The target is the phosphatase-like domain-containing protein of the beta-lactamase hydrolase-like family from Rhodospirillales.

Target sequence: MAIRQPAKVGKLLAGEQPSGDDLDVLKAQGVRSVVNLREDGERDRPSIPAEEGRQAEALGLSFVHLPVTVPELSPELVEQFRRTVDALPGPVYVHCGLGQRAVTLALIVDAQDTGASAEDAIRDAERQGFEITPEVKTFIRTQLDRD

Starting nanobody, numbered sequentially along the chain: QVQLQESGGGLVQAGGSLRLSCAASGGTSSIRTMAWFRQAPGKAREFAAGILWRTGRTDYEDSVKGRFTISRDNAKNTMYLQMNSLKPEDTAVYYCAAAKLAIYNPWSRPGLYDYWGKGTQVTVSS

Backbone model:
Amino acid sequence: MAIRQPAKVGKLLAGEQPSGDDLDVLKAQGVRSVVNLREDGERDRPSIPAEEGRQAEALGLSFVHLPVTVPELSPELVEQFRRTVDALPGPVYVHCGLGQRAVTLALIVDAQDTGASAEDAIRDAERQGFEITPEVKTFIRTQLDRD
Amino acid sequence: QVQLQESGGGLVQAGGSLRLSCAASGGTSSIRTMAWFRQAPGKAREFAAGILWRTGRTDYEDSVKGRFTISRDNAKNTMYLQMNSLKPEDTAVYYCAAAKLAIYNPWSRPGLYDYWGKGTQVTVSS
Repeated sequence: MAIRQPAKVGKLLAGEQPSGDDLDVLKAQGVRSVVNLREDGERDRPSIPAEEGRQAEALGLSFVHLPVTVPELSPELVEQFRRTVDALPGPVYVHCGLGQRAVTLALIVDAQDTGASAEDAIRDAERQGFEITPEVKTFIRTQLDRD
Repeated sequence: QVQLQESGGGLVQAGGSLRLSCAASGGTSSIRTMAWFRQAPGKAREFAAGILWRTGRTDYEDSVKGRFTISRDNAKNTMYLQMNSLKPEDTAVYYCAAAKLAIYNPWSRPGLYDYWGKGTQVTVSS
């Protein structure tokens, strides 16, 4: 794979945008669905969502596009993300460009289910090689820490 | 909050036509997919037709393909379902559904849709 090893976050896999060749490898590893979180018009991507969708369909993978930007992170978006991944055949691979948005949403949902603290969730993501910026760490803490 | 309102249902003879409309209001800029589902008495709700809101790409359930045409009017935030060559087995409540995500496949999973209309009855008599 040209992309880095996906993060394992509960039942989700999260990481970078896959090329068509990366999609083949992900399918061979058991992935059944792909969620693209990139905003329309993002640069430095292997394909636009329509092309990624055709590639996924040709491999028998489910594919949806749920655009996310960091400024638009919200509790409503977290709930939307949860419903989306729960409605798809698993295992589900979630991606953005470099992986931060994908890992963030995945770890919030997993921590909500397991009761993990925000700090533990952030540490696990960083241990798996994914950078989380201070702005996004603040959002994670808001979602997982009471009051 | 997005609200969906169906219209255009009714009673029609087999072989006839109907055009359903679904008007969306509220925070509609977030909608990327709209679809028609239908539910016959005693059956599960099933996908009939869908459209990607921004590109116009469509998909159809096999039993309606060639007879039904989904379309959109982005200026009015309204989706249409032109139903031709209607059969008694098309009798159902037709629901408008909308999603904030762009669905490329599978279109048929109701859990992917965020908003639902109340439905409009279509009855096709012999």

All structures and binding effects here are computed predictions, not experimental measurements.

## Step 1

Q: What does L101V, in the binder's CDR3 loop, do to the starting design?

A: The modelled interaction gets stronger, making this the current lead. Valine keeps leucine's contacts with target V64 and L66 but loses T84, while binder L112 gains target V64. The shorter side chain may let neighbouring hydrophobic groups fit together better.

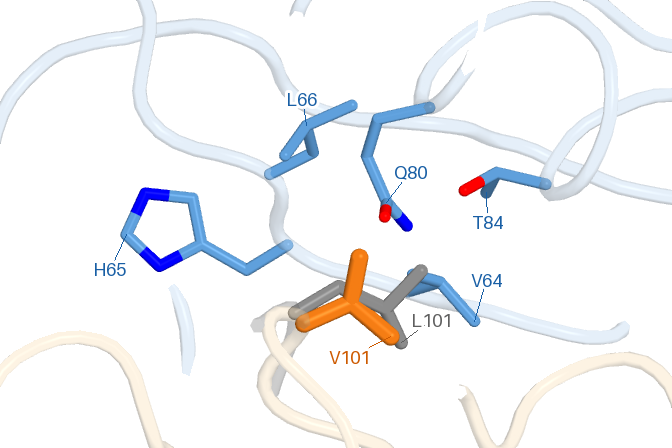
L101V beside target V64, L66 and T84, with the old side chain gray, the new one orange and target residues blue. In every panel, a dashed line is a polar contact in that particular model; the description keeps to bonds found in a majority of the models.

## Step 2

Q: How does L112H in CDR3 fare?

A: It scores far below the current lead. Leucine sits against target V64, T84, A87 and L88, whereas the histidine variant cannot be placed reliably. A polar ring probably suits this largely hydrophobic patch poorly.

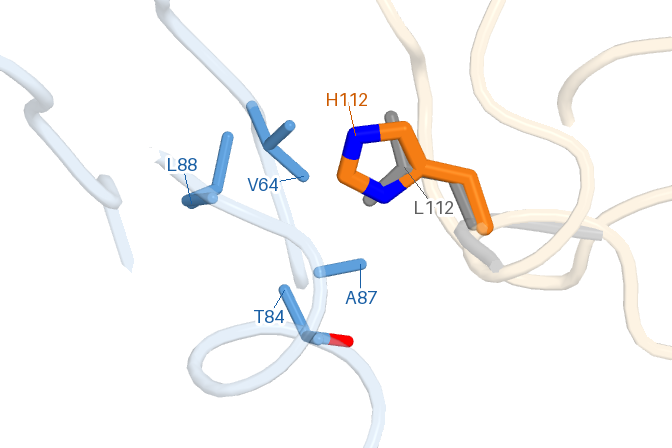
L112H with target V64, T84, A87 and L88.

## Step 3

Q: What is the effect of Y104H in CDR3?

A: The predicted effect is negative. Histidine retains the packing and backbone hydrogen bond with target F63 but loses P49 and A50, suggesting that tyrosine's reach matters. Binder N105 newly touches target E57.

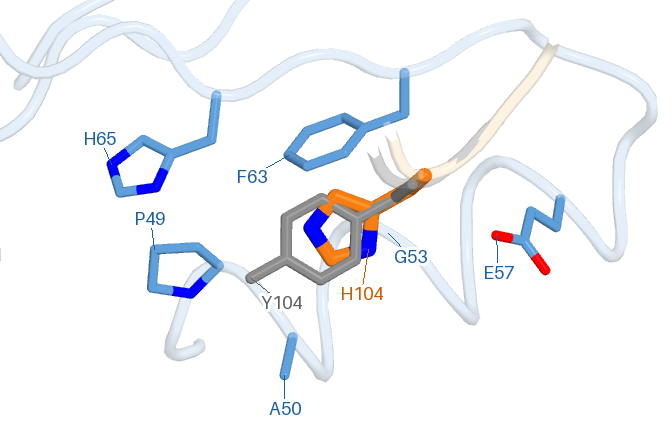
Y104H near target P49, A50 and F63.

## Step 4

Q: What happens with R32T/Y104L/R109V, spanning CDR1 and CDR3?

A: The modelled interaction gets much weaker. Binder position 32 loses its salt bridge to target D40 and contact with P67. L104 keeps only packing against target F63. V109 touches target A87 but gives up the hydrogen bond to its backbone and the P89 contact. No single mutation can be blamed.

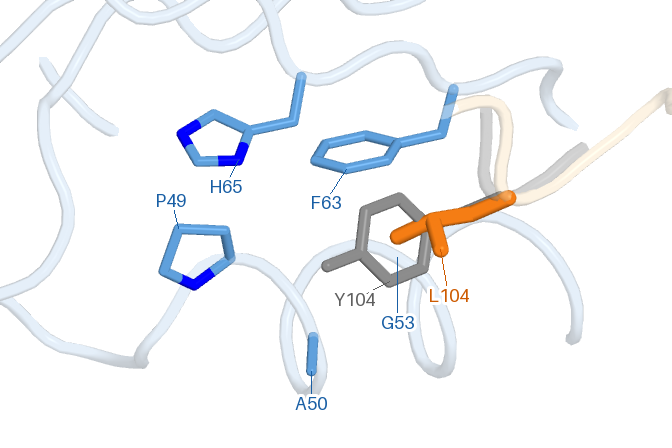
Y104L near target P49, A50 and F63.

## Step 5

Q: What follows from D114N, which removes a negative charge in CDR3?

A: This variant is expected to be a stronger binder and becomes the current lead. A salt bridge with target R83 gives way to a hydrogen bond with target Q80. An amide pairs well with glutamine, but this exchange alone does not explain the gain.

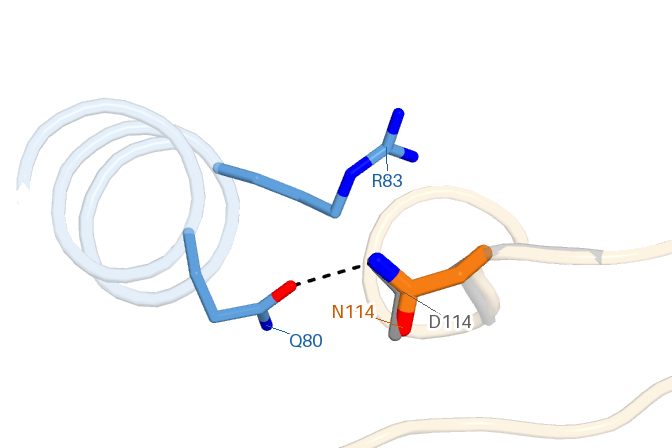
D114N beside target Q80 and R83.

## Step 6

Q: How does L112P compare with the current lead?

A: It scores far below. Proline keeps target A87 but loses V64, T84 and L88, although binder V101 gains target Q80. Its compact ring probably underfills the patch and may constrain the loop.

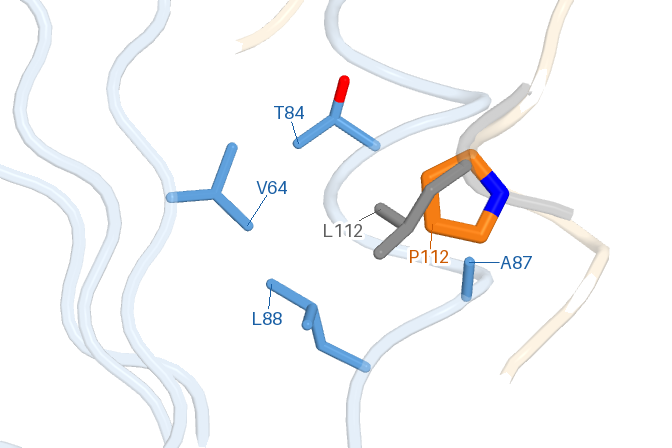
L112P with target V64, T84, A87 and L88.

## Step 7

Q: What does A102M in CDR3 do?

A: The predicted effect is neutral, so alanine stays. Methionine preserves the backbone hydrogen bond to target H65 and adds packing against H65 and P67, with binder Y104 also touching H65. However, binder R32 and R57 lose their salt bridges to target D40 and E57, and R57 approaches the like-charged target R54. These changes may cancel.

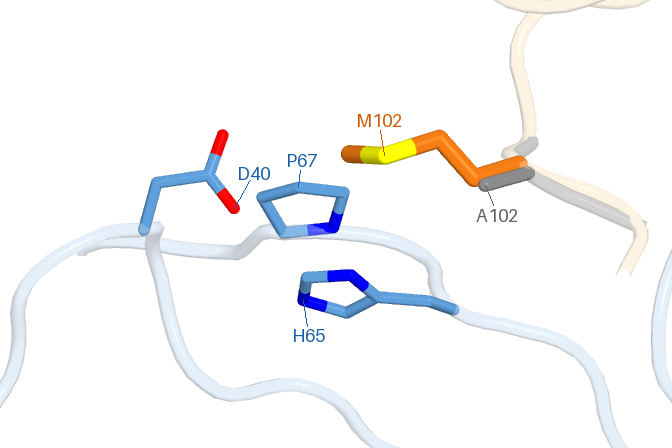
A102M near target D40, H65 and P67.

## Step 8

Q: How does the design respond to Y104V?

A: The modelled interaction gets weaker. Valine maintains the packing and backbone hydrogen bond with target F63 and adds G53, but misses P49 and A50. As with histidine, the side chain seems too short.

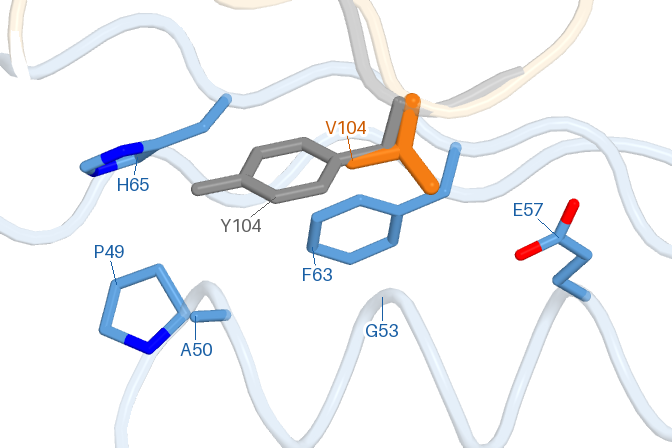
Y104V near target P49, A50, G53 and F63.

## Step 9

Q: What is the outcome of L112F?

A: A weaker binder is expected. Phenylalanine meets target V64, A87 and L88 but not T84. Binder N105 loses its hydrogen bond to target L61 and replaces binder P106 against target S62, while binder R109 leaves target P89. The bulky ring may displace the loop.

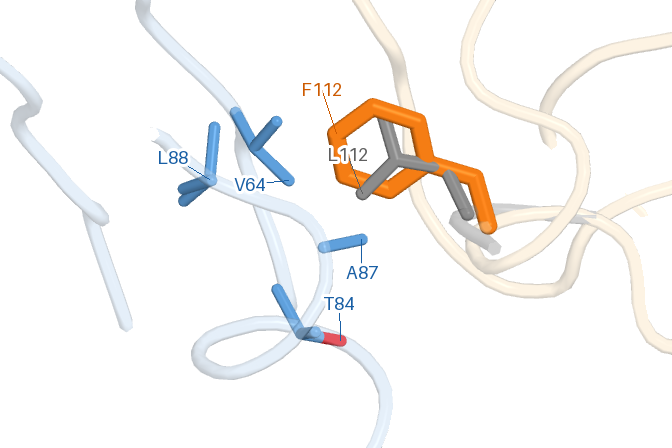
L112F with target V64, T84, A87 and L88.

## Step 10

Q: What does R54W in the binder's CDR2 change?

A: It scores about level with the current lead and is not kept. Tryptophan finds no lasting contact in place of the salt bridge to target D40, and binder R57 loses its bridge to target E57. Neither bridge appears essential.

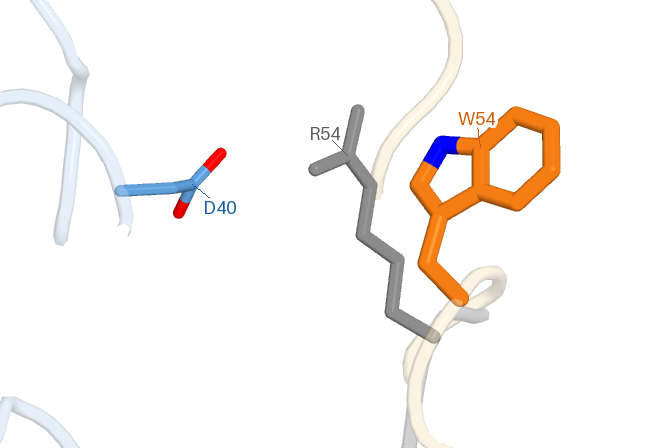
Binder R54W beside target D40.

## Step 11

Q: How does I103L, an isomer swap in CDR3, turn out?

A: The predicted effect is strongly negative. Isoleucine only grazes target F63 and V64. Leucine rests against V64, and binder R109 loses its hydrogen bond to the target A87 backbone. These contacts hardly explain so large a drop; isoleucine's branching may support the loop's shape.

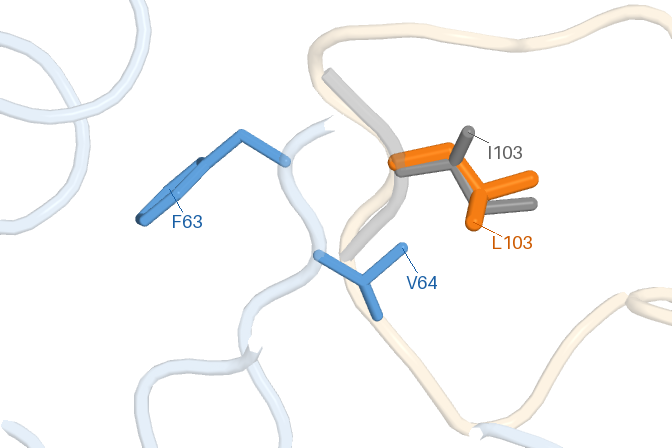
I103L beside target F63 and V64.

## Step 12

Q: What comes of N105F in CDR3?

A: The modelled interaction holds steady, and asparagine stays. Phenylalanine keeps the backbone hydrogen bond with target F63 and trades a hydrogen bond to L61 for packing against E57 and L61. Binder R109 also loses its bond to target A87. The added packing may offset these losses.

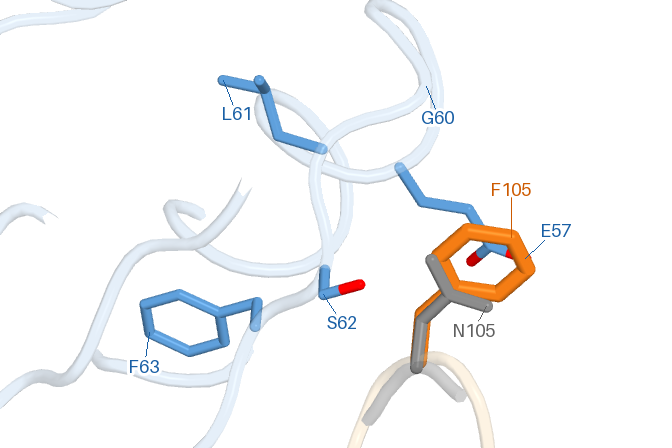
N105F near target E57, L61 and F63.

## Step 13

Q: Where does K100W in CDR3 leave the design?

A: It scores below the current lead. Tryptophan keeps lysine's contact with target Q80 and adds E76, while binder V101 reaches target T84. These added contacts do not explain the decline.

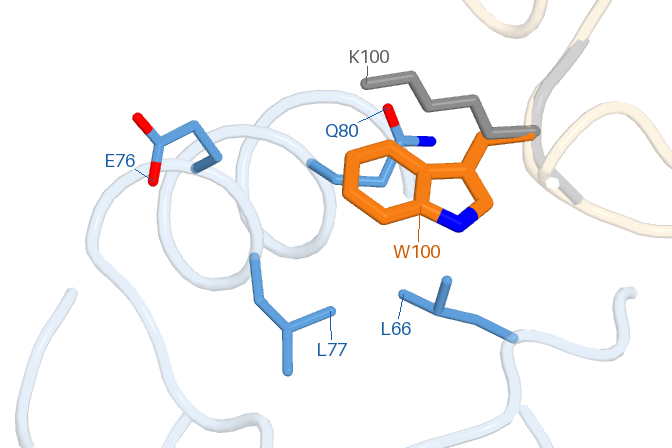
K100W near target E76 and Q80.

## Step 14

Q: What is the combined effect of A102T/S108G/R109L in CDR3?

A: The predicted effect is positive, and all three mutations enter the current lead. T102 keeps the backbone hydrogen bond to target H65, and position 108 has no stable target contact before or after. L109 trades arginine's contacts with target A87 and P89 for packing against L88. Target E57 loses its salt bridge to binder R57 but gains contact with binder N105. Hydrophobic packing or glycine's flexibility may help, but their contributions cannot be separated.

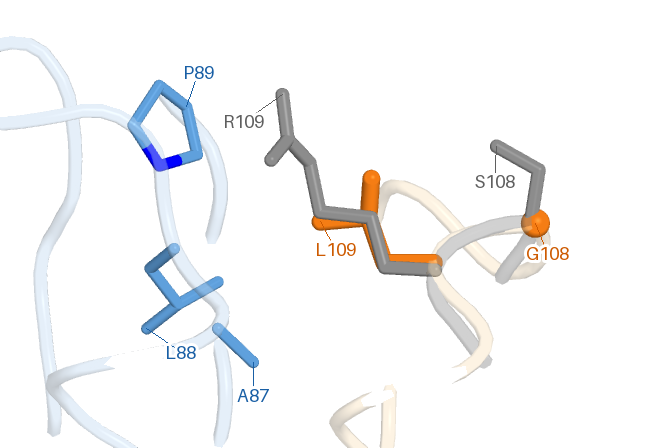
S108G/R109L near target A87, L88 and P89.

## Step 15

Q: What does T102I do?

A: Predicted binding is about unchanged, so threonine remains. Isoleucine keeps the backbone hydrogen bond and adds packing against target H65 and P67. Binder V101 and Y104 gain target T84 and H65, respectively. As with methionine, binder R32 loses its salt bridge to target D40, possibly cancelling the gains.

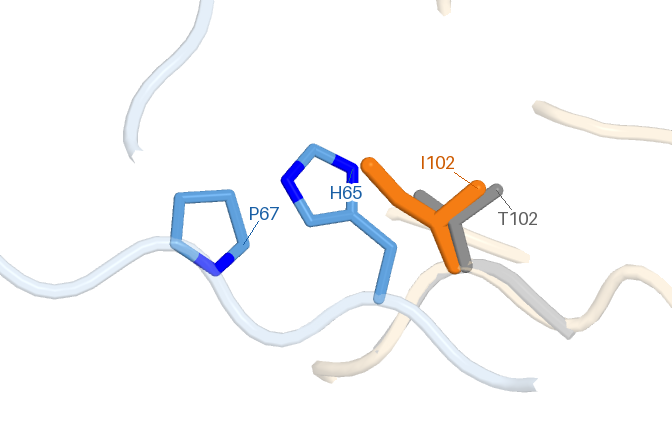
T102I beside target H65 and P67.

## Step 16

Q: How does K100V fare?

A: It scores roughly even with the current lead and is not adopted. Valine touches target Q80 as lysine does, suggesting that the positive charge is dispensable.

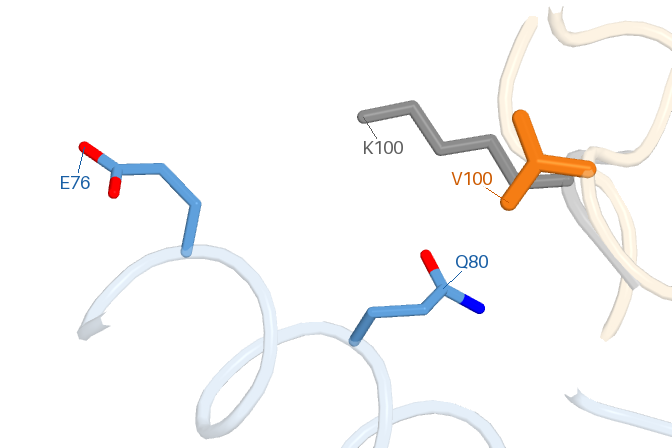
K100V near target E76 and Q80.

## Step 17

Q: What does L112F do now that the binder carries A102T/S108G/R109L?

A: The modelled interaction gets far weaker. Phenylalanine again misses target T84. Binder L109 also loses target L88, and binder Y113 loses its backbone hydrogen bond to target R83. The ring may crowd its neighbours out of position.

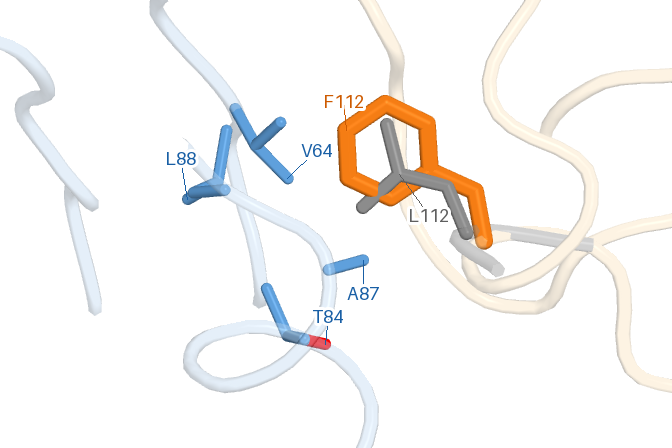
L112F with target V64, T84, A87 and L88.

## Step 18

Q: What results from Y104L/N105W/P106Y in CDR3?

A: This variant is expected to be a much weaker binder. The original stretch touches target P49, A50, E57 and S62 and hydrogen-bonds to the backbones of L61 and F63. The variant has no dependable placement, so its contacts are unknown and no mutation can be singled out.

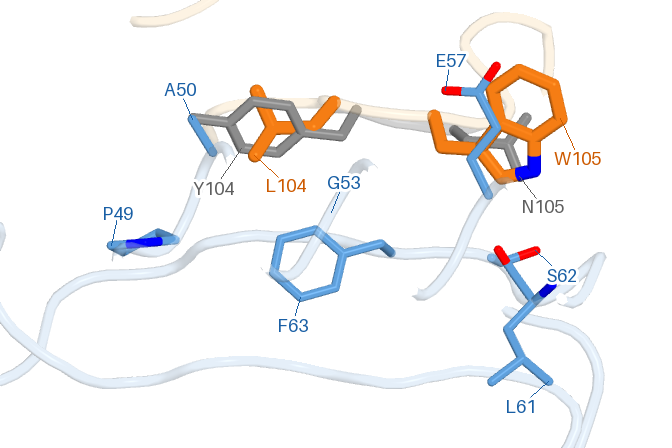
Y104L/N105W near target P49, A50, E57, L61 and F63.

## The overall best design

The best design carries L101V/A102T/S108G/R109L/D114N. It is expected to be a far stronger binder than the start, and its interface is predicted with confidence.

Final sequence: QVQLQESGGGLVQAGGSLRLSCAASGGTSSIRTMAWFRQAPGKAREFAAGILWRTGRTDYEDSVKGRFTISRDNAKNTMYLQMNSLKPEDTAVYYCAAAKVTIYNPWGLPGLYNYWGKGTQVTVSS

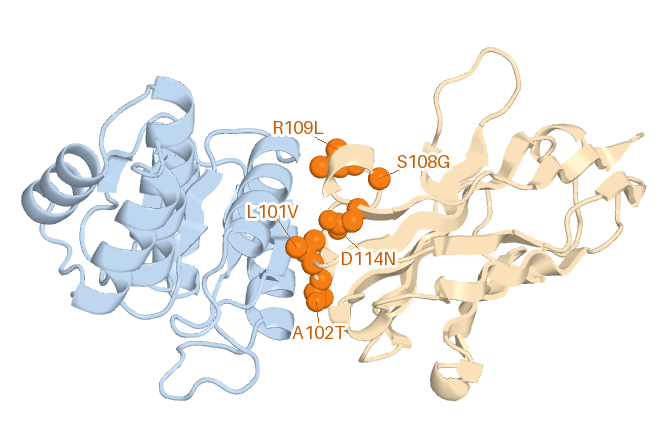
The final complex, with the target pale blue, the binder pale orange and side chains that differ from the start as orange spheres.

## What this target wants

The predictions favor an interface carried by CDR3, with backbone hydrogen bonds from binder positions 102, 104 and 105 to the target strand at H65 and F63. Around these, they favor closely fitted hydrophobic side chains: valine at 101 against target V64 and L66, isoleucine at 103, tyrosine at 104 reaching target P49 and A50, and leucine at 112 against target V64, T84, A87 and L88. Neutral asparagine is preferred to aspartate at 114, and binder T102, G108 and L109 are favored as a set.

The binder tolerates valine at 100, methionine or isoleucine at 102, phenylalanine at 105 and tryptophan at 54, without predicted gain. The predictions argue against smaller residues at 104, leucine at 103, tryptophan at 100, and histidine, proline or phenylalanine at 112.